Side-chain swaps in a nanobody modelled against a Botryosphaeriaceae cytochrome P450 protein

A surface built from strands and loops, where tyrosines and aliphatic side chains lie among glycines, serines and acidic residues, poses two problems at once. A binder has to cover the nonpolar groups while replacing the hydrogen bonds that nearby polar groups would otherwise make with water. Such a site, on a cytochrome P450 protein from Botryosphaeriaceae, was the target for this series of nanobody variants. All structures were computed, and the effect of each swap was judged from the predicted interface, with nothing measured.

Target sequence: MKFSLSFTPVTLALVHHVTAAAIKPRADGFKLYAYGHDLSEGLDVFLADGVAYAGKQAPSNASSVSNITLSTADSESGTWTVTTDSGDTFNWGIASSGSALETVGVANSSSSMNTTGFGLYGAWAYHLSDAGEIEMNYRAVSTGVDDLYVIKWAPSATVDDSALLINLRTASPVPITDKNKNRNRH

Starting nanobody sequence: EVQVVESGGGLVQPGGSLRLSCAASGFDLSSTELPIGWYRQAPGNQHERVAIITNEGLTRYPDSVKGRFTISRDNAKNTGYLQMNSLKSEDTAVYYCATFRFVGGKLSDGYWGQGTQVTVSS

Co-folded model of the target and the binder:
Amino acid sequence: MKFSLSFTPVTLALVHHVTAAAIKPRADGFKLYAYGHDLSEGLDVFLADGVAYAGKQAPSNASSVSNITLSTADSESGTWTVTTDSGDTFNWGIASSGSALETVGVANSSSSMNTTGFGLYGAWAYHLSDAGEIEMNYRAVSTGVDDLYVIKWAPSATVDDSALLINLRTASPVPITDKNKNRNRH
Amino acid sequence: EVQVVESGGGLVQPGGSLRLSCAASGFDLSSTELPIGWYRQAPGNQHERVAIITNEGLTRYPDSVKGRFTISRDNAKNTGYLQMNSLKSEDTAVYYCATFRFVGGKLSDGYWGQGTQVTVSS
Repeated sequence: MKFSLSFTPVTLALVHHVTAAAIKPRADGFKLYAYGHDLSEGLDVFLADGVAYAGKQAPSNASSVSNITLSTADSESGTWTVTTDSGDTFNWGIASSGSALETVGVANSSSSMNTTGFGLYGAWAYHLSDAGEIEMNYRAVSTGVDDLYVIKWAPSATVDDSALLINLRTASPVPITDKNKNRNRH
Repeated sequence: EVQVVESGGGLVQPGGSLRLSCAASGFDLSSTELPIGWYRQAPGNQHERVAIITNEGLTRYPDSVKGRFTISRDNAKNTGYLQMNSLKSEDTAVYYCATFRFVGGKLSDGYWGQGTQVTVSS
């Protein structure tokens, strides 16, 4: 396989001679979906301005919005690569600011995030802390828009009343379209 | 029935090495299902985790053993391992292998073995 590319969705040999991972799309790439008792059916996880959201619509004030595909860059460190619609790649991460609710999104040269310790138990996303604790401390914080949440992480697992307990999973929900409000009327 | 049995402990001089084994029965140590942890307890202390390996091979160690201990697994033999190098007197403890389950998206208590004694003494 050749590493590099032109702009067109070229053969693997010519796809923008990108120096980052994911130049060879893998069948084992995955998406994430947010599930929670207080959410509607599972919500797609996407990026807006480098921040992870879960929802059925994009935030109206975002400069950049992208669907994402994740892959395991290194299973021994637990590093996940995030590939955007544009083909750019980043590392999935959790901010380390000392906040009770840490930002979840992608690391870049201007952000300080923990980009290691990510893994899957079956379809369930976990994070293995530096202390060796397996954690599923993701939260959804309402944006004030229906079915649109910012994804956060609660380092102490303490619940803020404004932050909904969720799990991130690779299992996709059953789609429901505007043309068919009943799940089996297609 | 899920069961784990530790072995490989013994008496060793400081700076020596030991390899502990965790033989599993009643379940598979396949990388998709169960993380494995190694713990130790010295007299008068609580359990301390000294290594964990996830189903995907992600490992963590506390600073007290990092660089000296290595956890691994051999799925074909249904066995986990803890390689302990550069042993110190403070590593003297009973060492336990444990497995864990996710139940409803949370890590729960799994199964503990009976332990194997490691004594580091000159």

Residues were numbered sequentially along each chain, not by an antibody scheme. Each design was made from and compared with the template, the best sequence up to that point. In the starting model, the nanobody's CDR2 loop lay across target Leu120, Tyr126 and Leu128, while CDR1 and CDR3 met target Tyr121 and Ile134.

Design 1 swapped Arg101 to Met in CDR3, where the arginine had no consistent contact with the target. The modelled interaction got weaker, and the nanobody could not be placed reliably. The contacts offered no explanation.

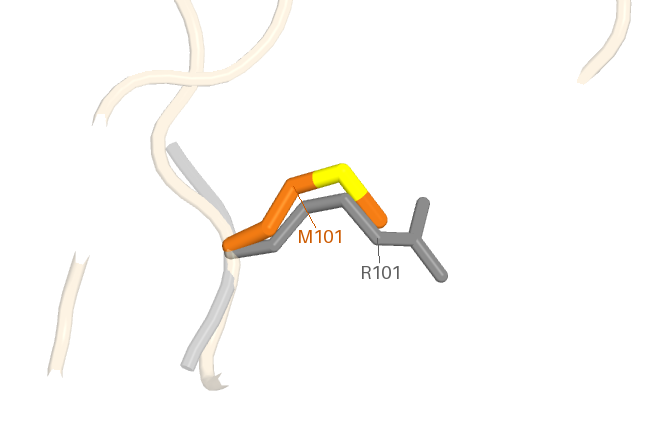
Arg101 to Met laid onto the template's pose, with the old side chain gray and the new one orange; target residues, blue in other close-ups, are too distant to be drawn. Only one of the repeated predictions is pictured each time, with dashes for its possible hydrogen bonds; the text follows the consensus of the predictions, so the two can differ.

Design 2 changed Leu58 to Val in CDR2. The leucine rested against target Ser77, Gly78, Gly117 and Leu128. This variant came out behind in the prediction and gave no dependable binding geometry. Valine is shorter and branches nearer the backbone, so it may have failed to span this patch.

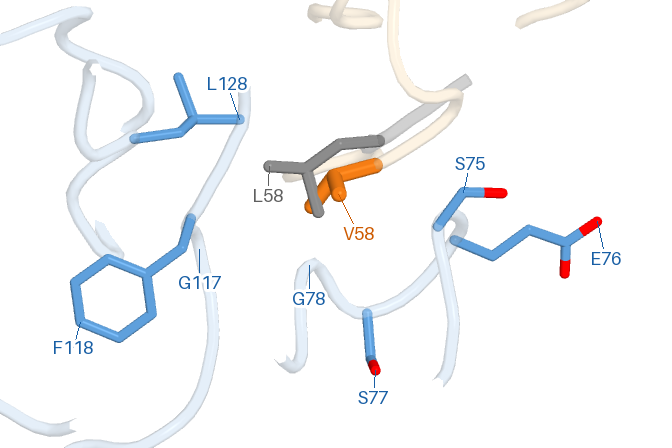
Leu58 to Val laid onto the template's pose, near target Ser77, Gly78, Gly117 and Leu128.

In design 3 the swap was Glu56 to Tyr, also in CDR2. The glutamate lay against target Gly119 and Leu120 and hydrogen-bonded to the latter's backbone. The predicted interaction weakened, leaving the nanobody's position uncertain and the cause unresolved. The starting sequence remained the template.

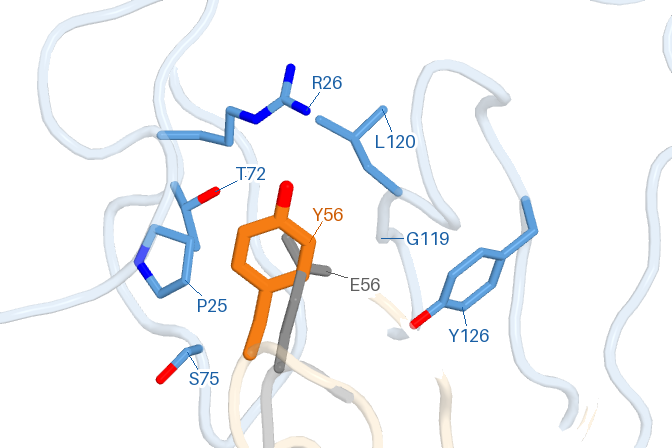
Glu56 to Tyr, with target residues including Ser75, Gly119, Leu120 and Tyr126.

Design 4 swapped Pro35 to Ile in CDR1, where the proline touched target Ile134. The modelled interaction became much stronger, and this design became the template. The isoleucine reached target Tyr121 as well as Ile134, and the nanobody shifted. Binder Asn55 now met target Tyr121 and hydrogen-bonded to Tyr126, binder Phe102 also reached that second tyrosine, and binder Ile52 left target Ile134. Either the larger nonpolar side chain or release of proline's backbone constraint could have allowed a better fit.

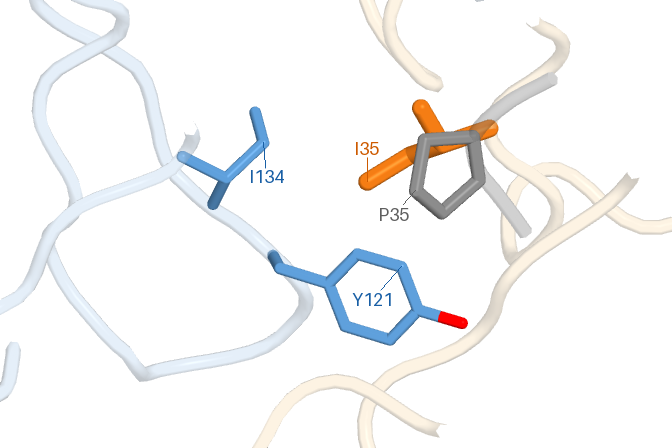
Pro35 to Ile, beside target Tyr121 and Ile134.

Design 5 changed Phe102 to Ile in CDR3. The ring sat among target Tyr121, Tyr126, Ile134 and Met136, and the residue's backbone hydrogen-bonded to Tyr121. The variant came out ahead in the prediction, so the template now carried Ile35 and Ile102. Isoleucine kept all those contacts except Met136. Elsewhere, binder Leu58 and Thr59 formed backbone-to-backbone hydrogen bonds with target Ser75 and Glu76, although binder Ile35 lost its packing and Asn55 its bond to target Tyr126. The smaller side chain may have let CDR2 settle against the target loop.

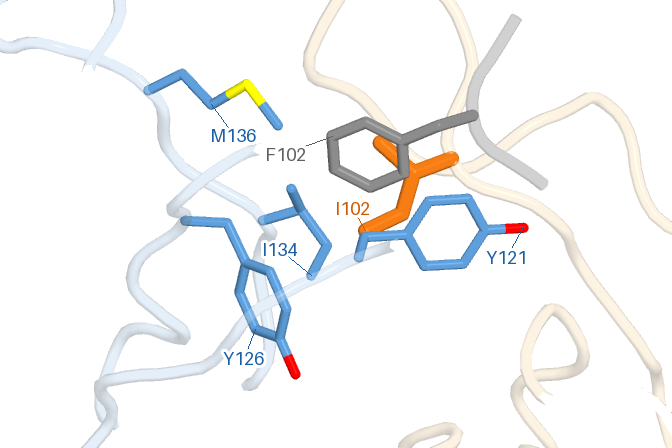
Phe102 to Ile, among target Tyr121, Tyr126, Ile134 and Met136.

Design 6 combined Glu33 to Asn, Leu58 to Ala, Thr59 to Pro and Ile102 to Leu. Binder Glu33 and Ile102 both touched target Tyr121, while Leu58 and Thr59 paired with the target's Ser75 and Glu76. The design fell far behind in the prediction, with no trustworthy placement. Alanine removes most of leucine's packing surface and proline cannot donate a backbone hydrogen bond, but this design alone could not apportion the loss.

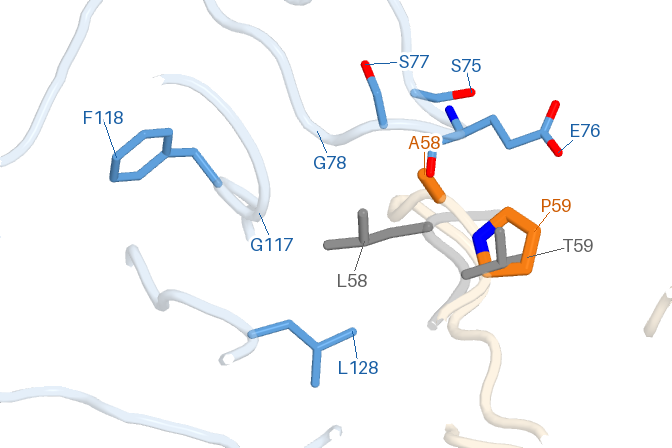
Leu58 to Ala and Thr59 to Pro laid onto the template's pose, near target Ser75 through Gly78 and Leu128.

Design 7 swapped Glu56 to Met. In this template the glutamate held target Gly119 and Leu120 as before, and its backbone bonded to target Ser75. The prediction was essentially unchanged, and the template was kept. Methionine preserved the packing without either hydrogen bond. Gains elsewhere, including a bond from binder Asn55 to target Tyr126, may have compensated.

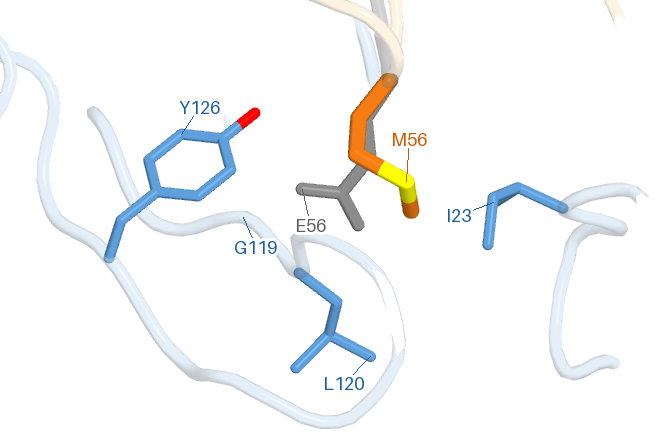
Glu56 to Met, with the template laid onto the new pose, near target Ile23, Gly119, Leu120 and Tyr126.

Design 8 made the Glu33 to Asn swap alone, at a CDR1 residue that leaned on target Tyr121 and bonded to it through the backbone. It came out level in the prediction and was not retained. Asparagine made the same contacts, suggesting that the negative charge was dispensable.

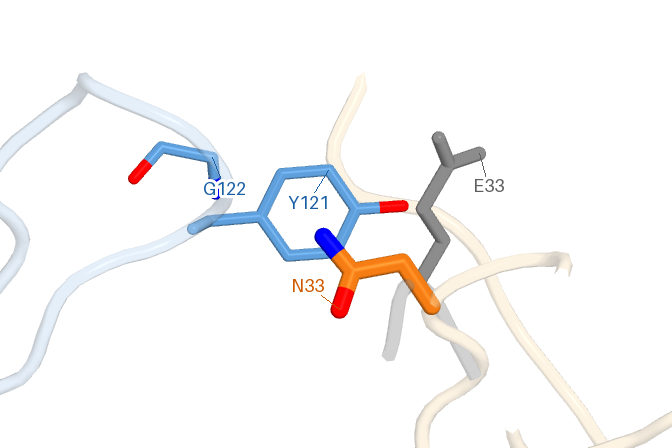
Glu33 to Asn, with the template laid onto the new pose, beside target Tyr121 and Gly122.

Design 9 combined Thr54 to Met, Asn55 to Gly, Thr59 to Asn and Gly105 to Ile. The first three residues hydrogen-bonded to target Tyr126, Leu120 and Glu76, respectively, while the glycine only grazed target Ile134 through Met136. The modelled interaction got weaker. Binder Met54 covered target Tyr126, Leu128 and Ile134, and binder Ile105 reached target Met136, Leu165 and Asn167. Binder Asn59 kept its backbone pairing, and Gly55 bonded to target Tyr126. However, the former hydrogen bonds from binder positions 33, 54, 55 and 56 to target Leu120, Tyr121 and Tyr126 were gone. The added nonpolar contact apparently did not repay these losses, though no single swap could be blamed.

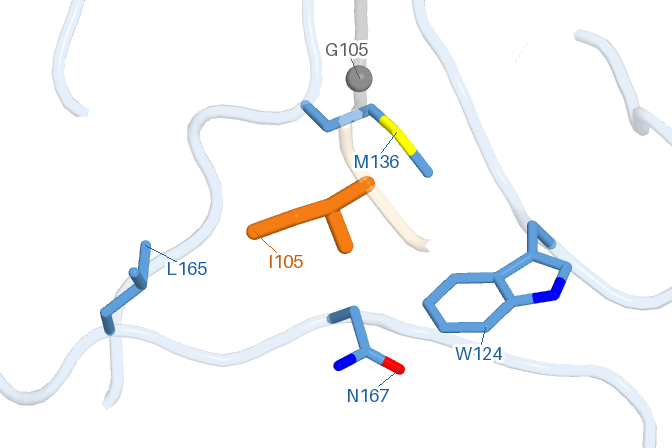
Gly105 to Ile, with target Trp124, Met136, Leu165 and Asn167.

In design 10, Leu107 to Phe altered a CDR3 residue that lay against target Ile134. The modelled interaction was about as strong as before, so leucine stayed. The nanobody shifted and the ring touched target Glu133 as well as Ile134, implying room for a larger group but little benefit from it.

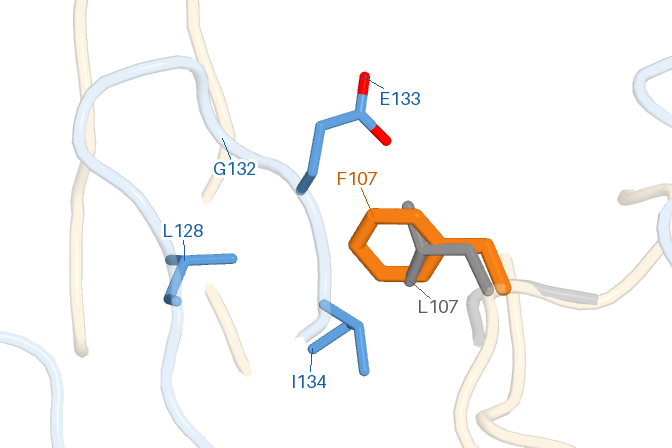
Leu107 to Phe, with the template laid onto the new pose, near target Leu128, Gly132, Glu133 and Ile134.

Design 11 swapped Glu56 to Trp, replacing the glutamate that contacted target Ser75, Gly119 and Leu120. The prediction hardly moved, and the template stood. Tryptophan kept the Gly119 and Leu120 contacts and added target Ala27, Thr72 and Trp80, but binder Leu58 and Thr59 lost their backbone pairing. These changes may have cancelled. Tolerance of so large a ring also argued against bulk alone explaining the earlier tyrosine result.

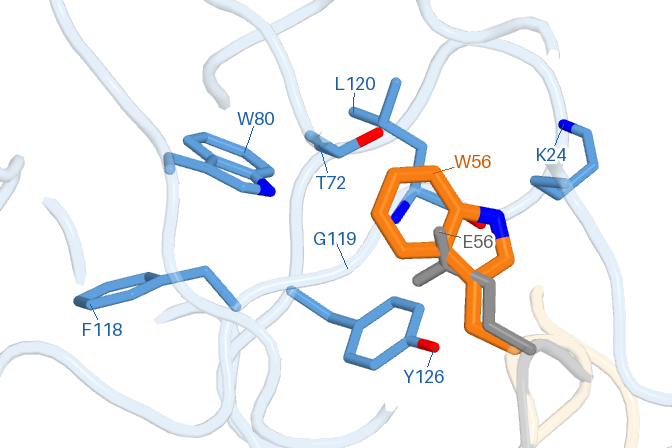
Glu56 to Trp, with the template laid onto the new pose, near target Thr72, Trp80, Gly119 and Leu120.

Design 12 brought together Glu33 to Phe, Thr54 to Tyr, Glu56 to Trp and Arg101 to Leu. The first three residues engaged target Tyr121, Tyr126 and Leu120, respectively, and the arginine just brushed Tyr121. The predicted interaction was far weaker, and no reliable complex emerged. Three new aromatic rings may have crowded the site, but their separate effects in this combination were unknown.

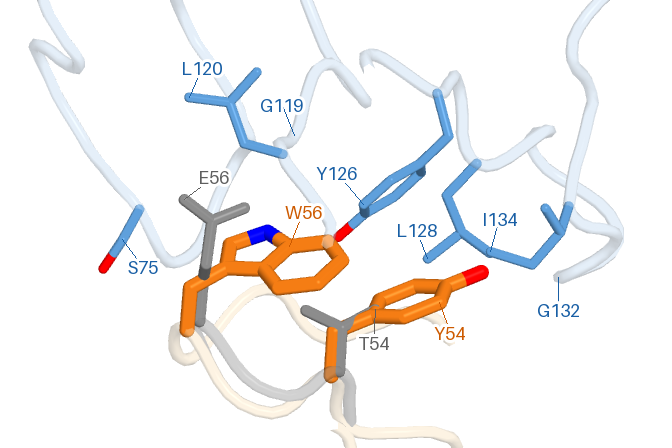
Glu56 to Trp and Thr54 to Tyr laid onto the template's pose, near target Leu120, Tyr126, Leu128 and Ile134.

Design 13 changed only Thr59 to Asn, where the binder's backbone paired with that of target Glu76. It roughly tied with the template in the prediction and was not carried forward. The hydrogen bond persisted, as expected for a contact that does not use the side chain.

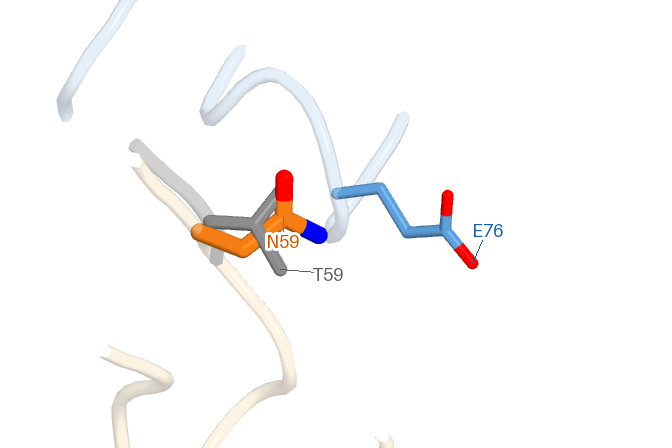
Thr59 to Asn, beside target Glu76.

Design 14 swapped Leu58 to Asn. Besides its backbone bond to target Ser75, the leucine still covered target Ser77, Gly78, Gly117 and Leu128. The modelled interaction weakened sharply, and the binding mode became uncertain. Asparagine resembles leucine in shape but is polar, so the patch probably needed a nonpolar partner.

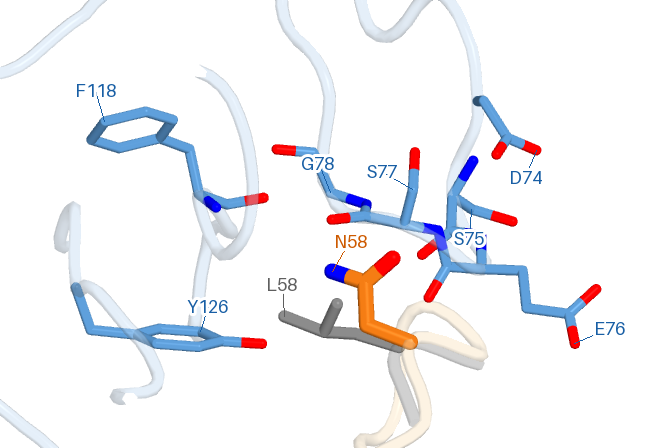
Leu58 to Asn laid onto the template's pose, near target Asp74 through Gly78, Phe118 and Tyr126.

In design 15, Thr32 to Phe changed a CDR1 residue in glancing contact with target Tyr121. The prediction showed no clear difference, and the template was kept. The ring only skimmed target Tyr121 and Gly122, presumably burying too little surface to matter.

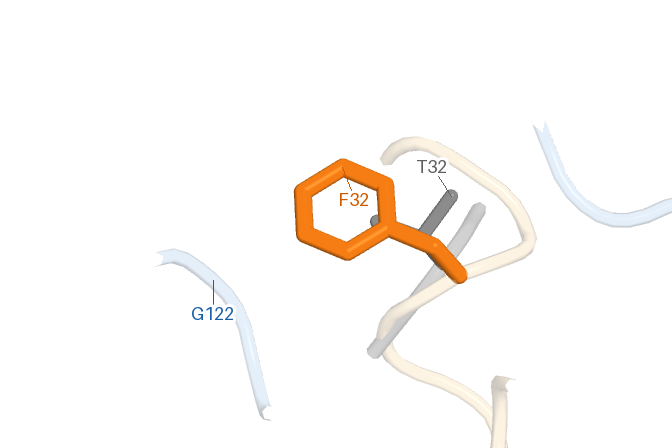
Thr32 to Phe, near target Gly122.

Design 16 made the Leu58 to Ala swap alone, at the residue lying between target Gly78, Gly117 and Leu128. It came out far behind in the prediction, without a credible docked arrangement. Together with valine and asparagine, alanine suggested that both leucine's reach and its nonpolar character mattered. This swap could also have sufficed for the loss in design 6.

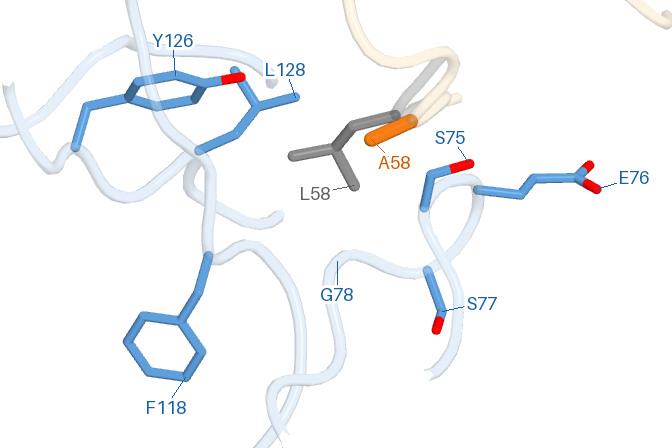
Leu58 to Ala laid onto the template's pose, near target Ser77, Gly78, Phe118 and Leu128.

Design 17 combined Thr32 to Ser, Glu33 to Tyr, Glu56 to Asn and Arg101 to Met. Binder Glu33 lay against target Tyr121, which Thr32 and Arg101 scarcely reached, and binder Glu56 contacted target Ser75, Gly119 and Leu120. The modelled interaction got stronger, and all four swaps were kept. In a shifted pose, binder Ser32, Met101 and Ile35 gathered around target Tyr121, while Tyr33 retained only the backbone bond to it. Binder Asn56 hydrogen-bonded to target Tyr126 and the Leu120 backbone, and the backbone pairing with target Ser75 and Glu76 was lost. Better enclosure of Tyr121 and the new polar contact were plausible reasons, but no swap could be credited individually. Arg101 to Met alone had come out behind in the starting sequence, so its effect may have depended on its neighbours.

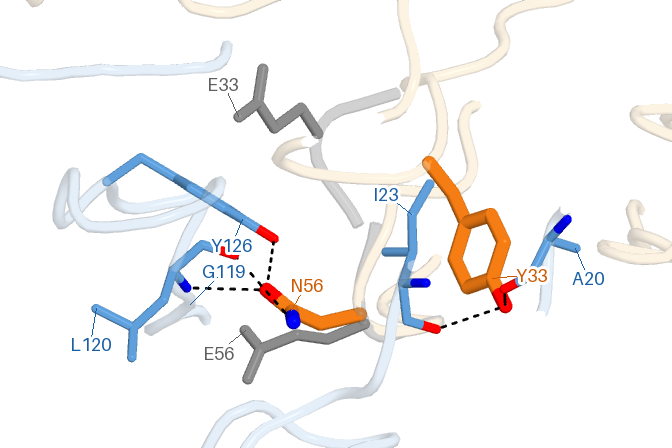
Glu56 to Asn and Glu33 to Tyr, with the template laid onto the new pose and target residues including Gly119, Leu120 and Tyr126.

Design 17 was the best of the series, with a confidently modelled interface and a predicted interaction far stronger than that of the start. It differed from the starting nanobody by Ser32, Tyr33, Ile35, Asn56, Met101 and Ile102.

Final nanobody sequence: EVQVVESGGGLVQPGGSLRLSCAASGFDLSSSYLIIGWYRQAPGNQHERVAIITNNGLTRYPDSVKGRFTISRDNAKNTGYLQMNSLKSEDTAVYYCATFMIVGGKLSDGYWGQGTQVTVSS

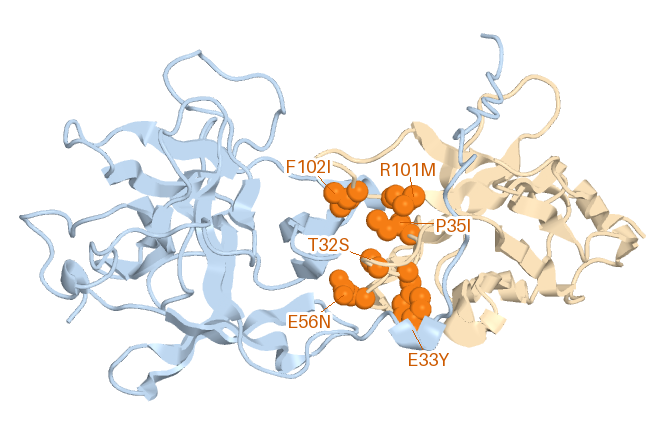
The whole final complex, with the target pale blue, the nanobody pale orange and side chains that differ from the start as orange spheres.

Overall, the predictions favored aliphatic side chains on this target's nonpolar patches: binder Leu58 against target Gly78, Gly117 and Leu128, binder Ile35 against target Tyr121 and Ile134, and binder Ile102 among target Tyr121, Trp124, Tyr126 and Met136. Between these, they favored small polar residues, with binder Thr54, Asn55 and Asn56 supplying hydrogen bonds to target Tyr126 and the Leu120 backbone. Binder Arg49 and Arg60 bonded to the target backbone between Leu128 and Gly132, and Arg49 formed a salt bridge with target Glu133, although neither arginine was varied. Binder positions 32, 33, 59 and 107 accepted the single swaps tried without clear gain, and position 56 tolerated methionine and tryptophan, though not tyrosine in the starting sequence. The predictions disfavored a shorter or polar residue at position 58 most clearly and, on the less certain evidence of combined swaps, trading the CDR2 hydrogen bonds for bulk or adding several aromatic rings at once.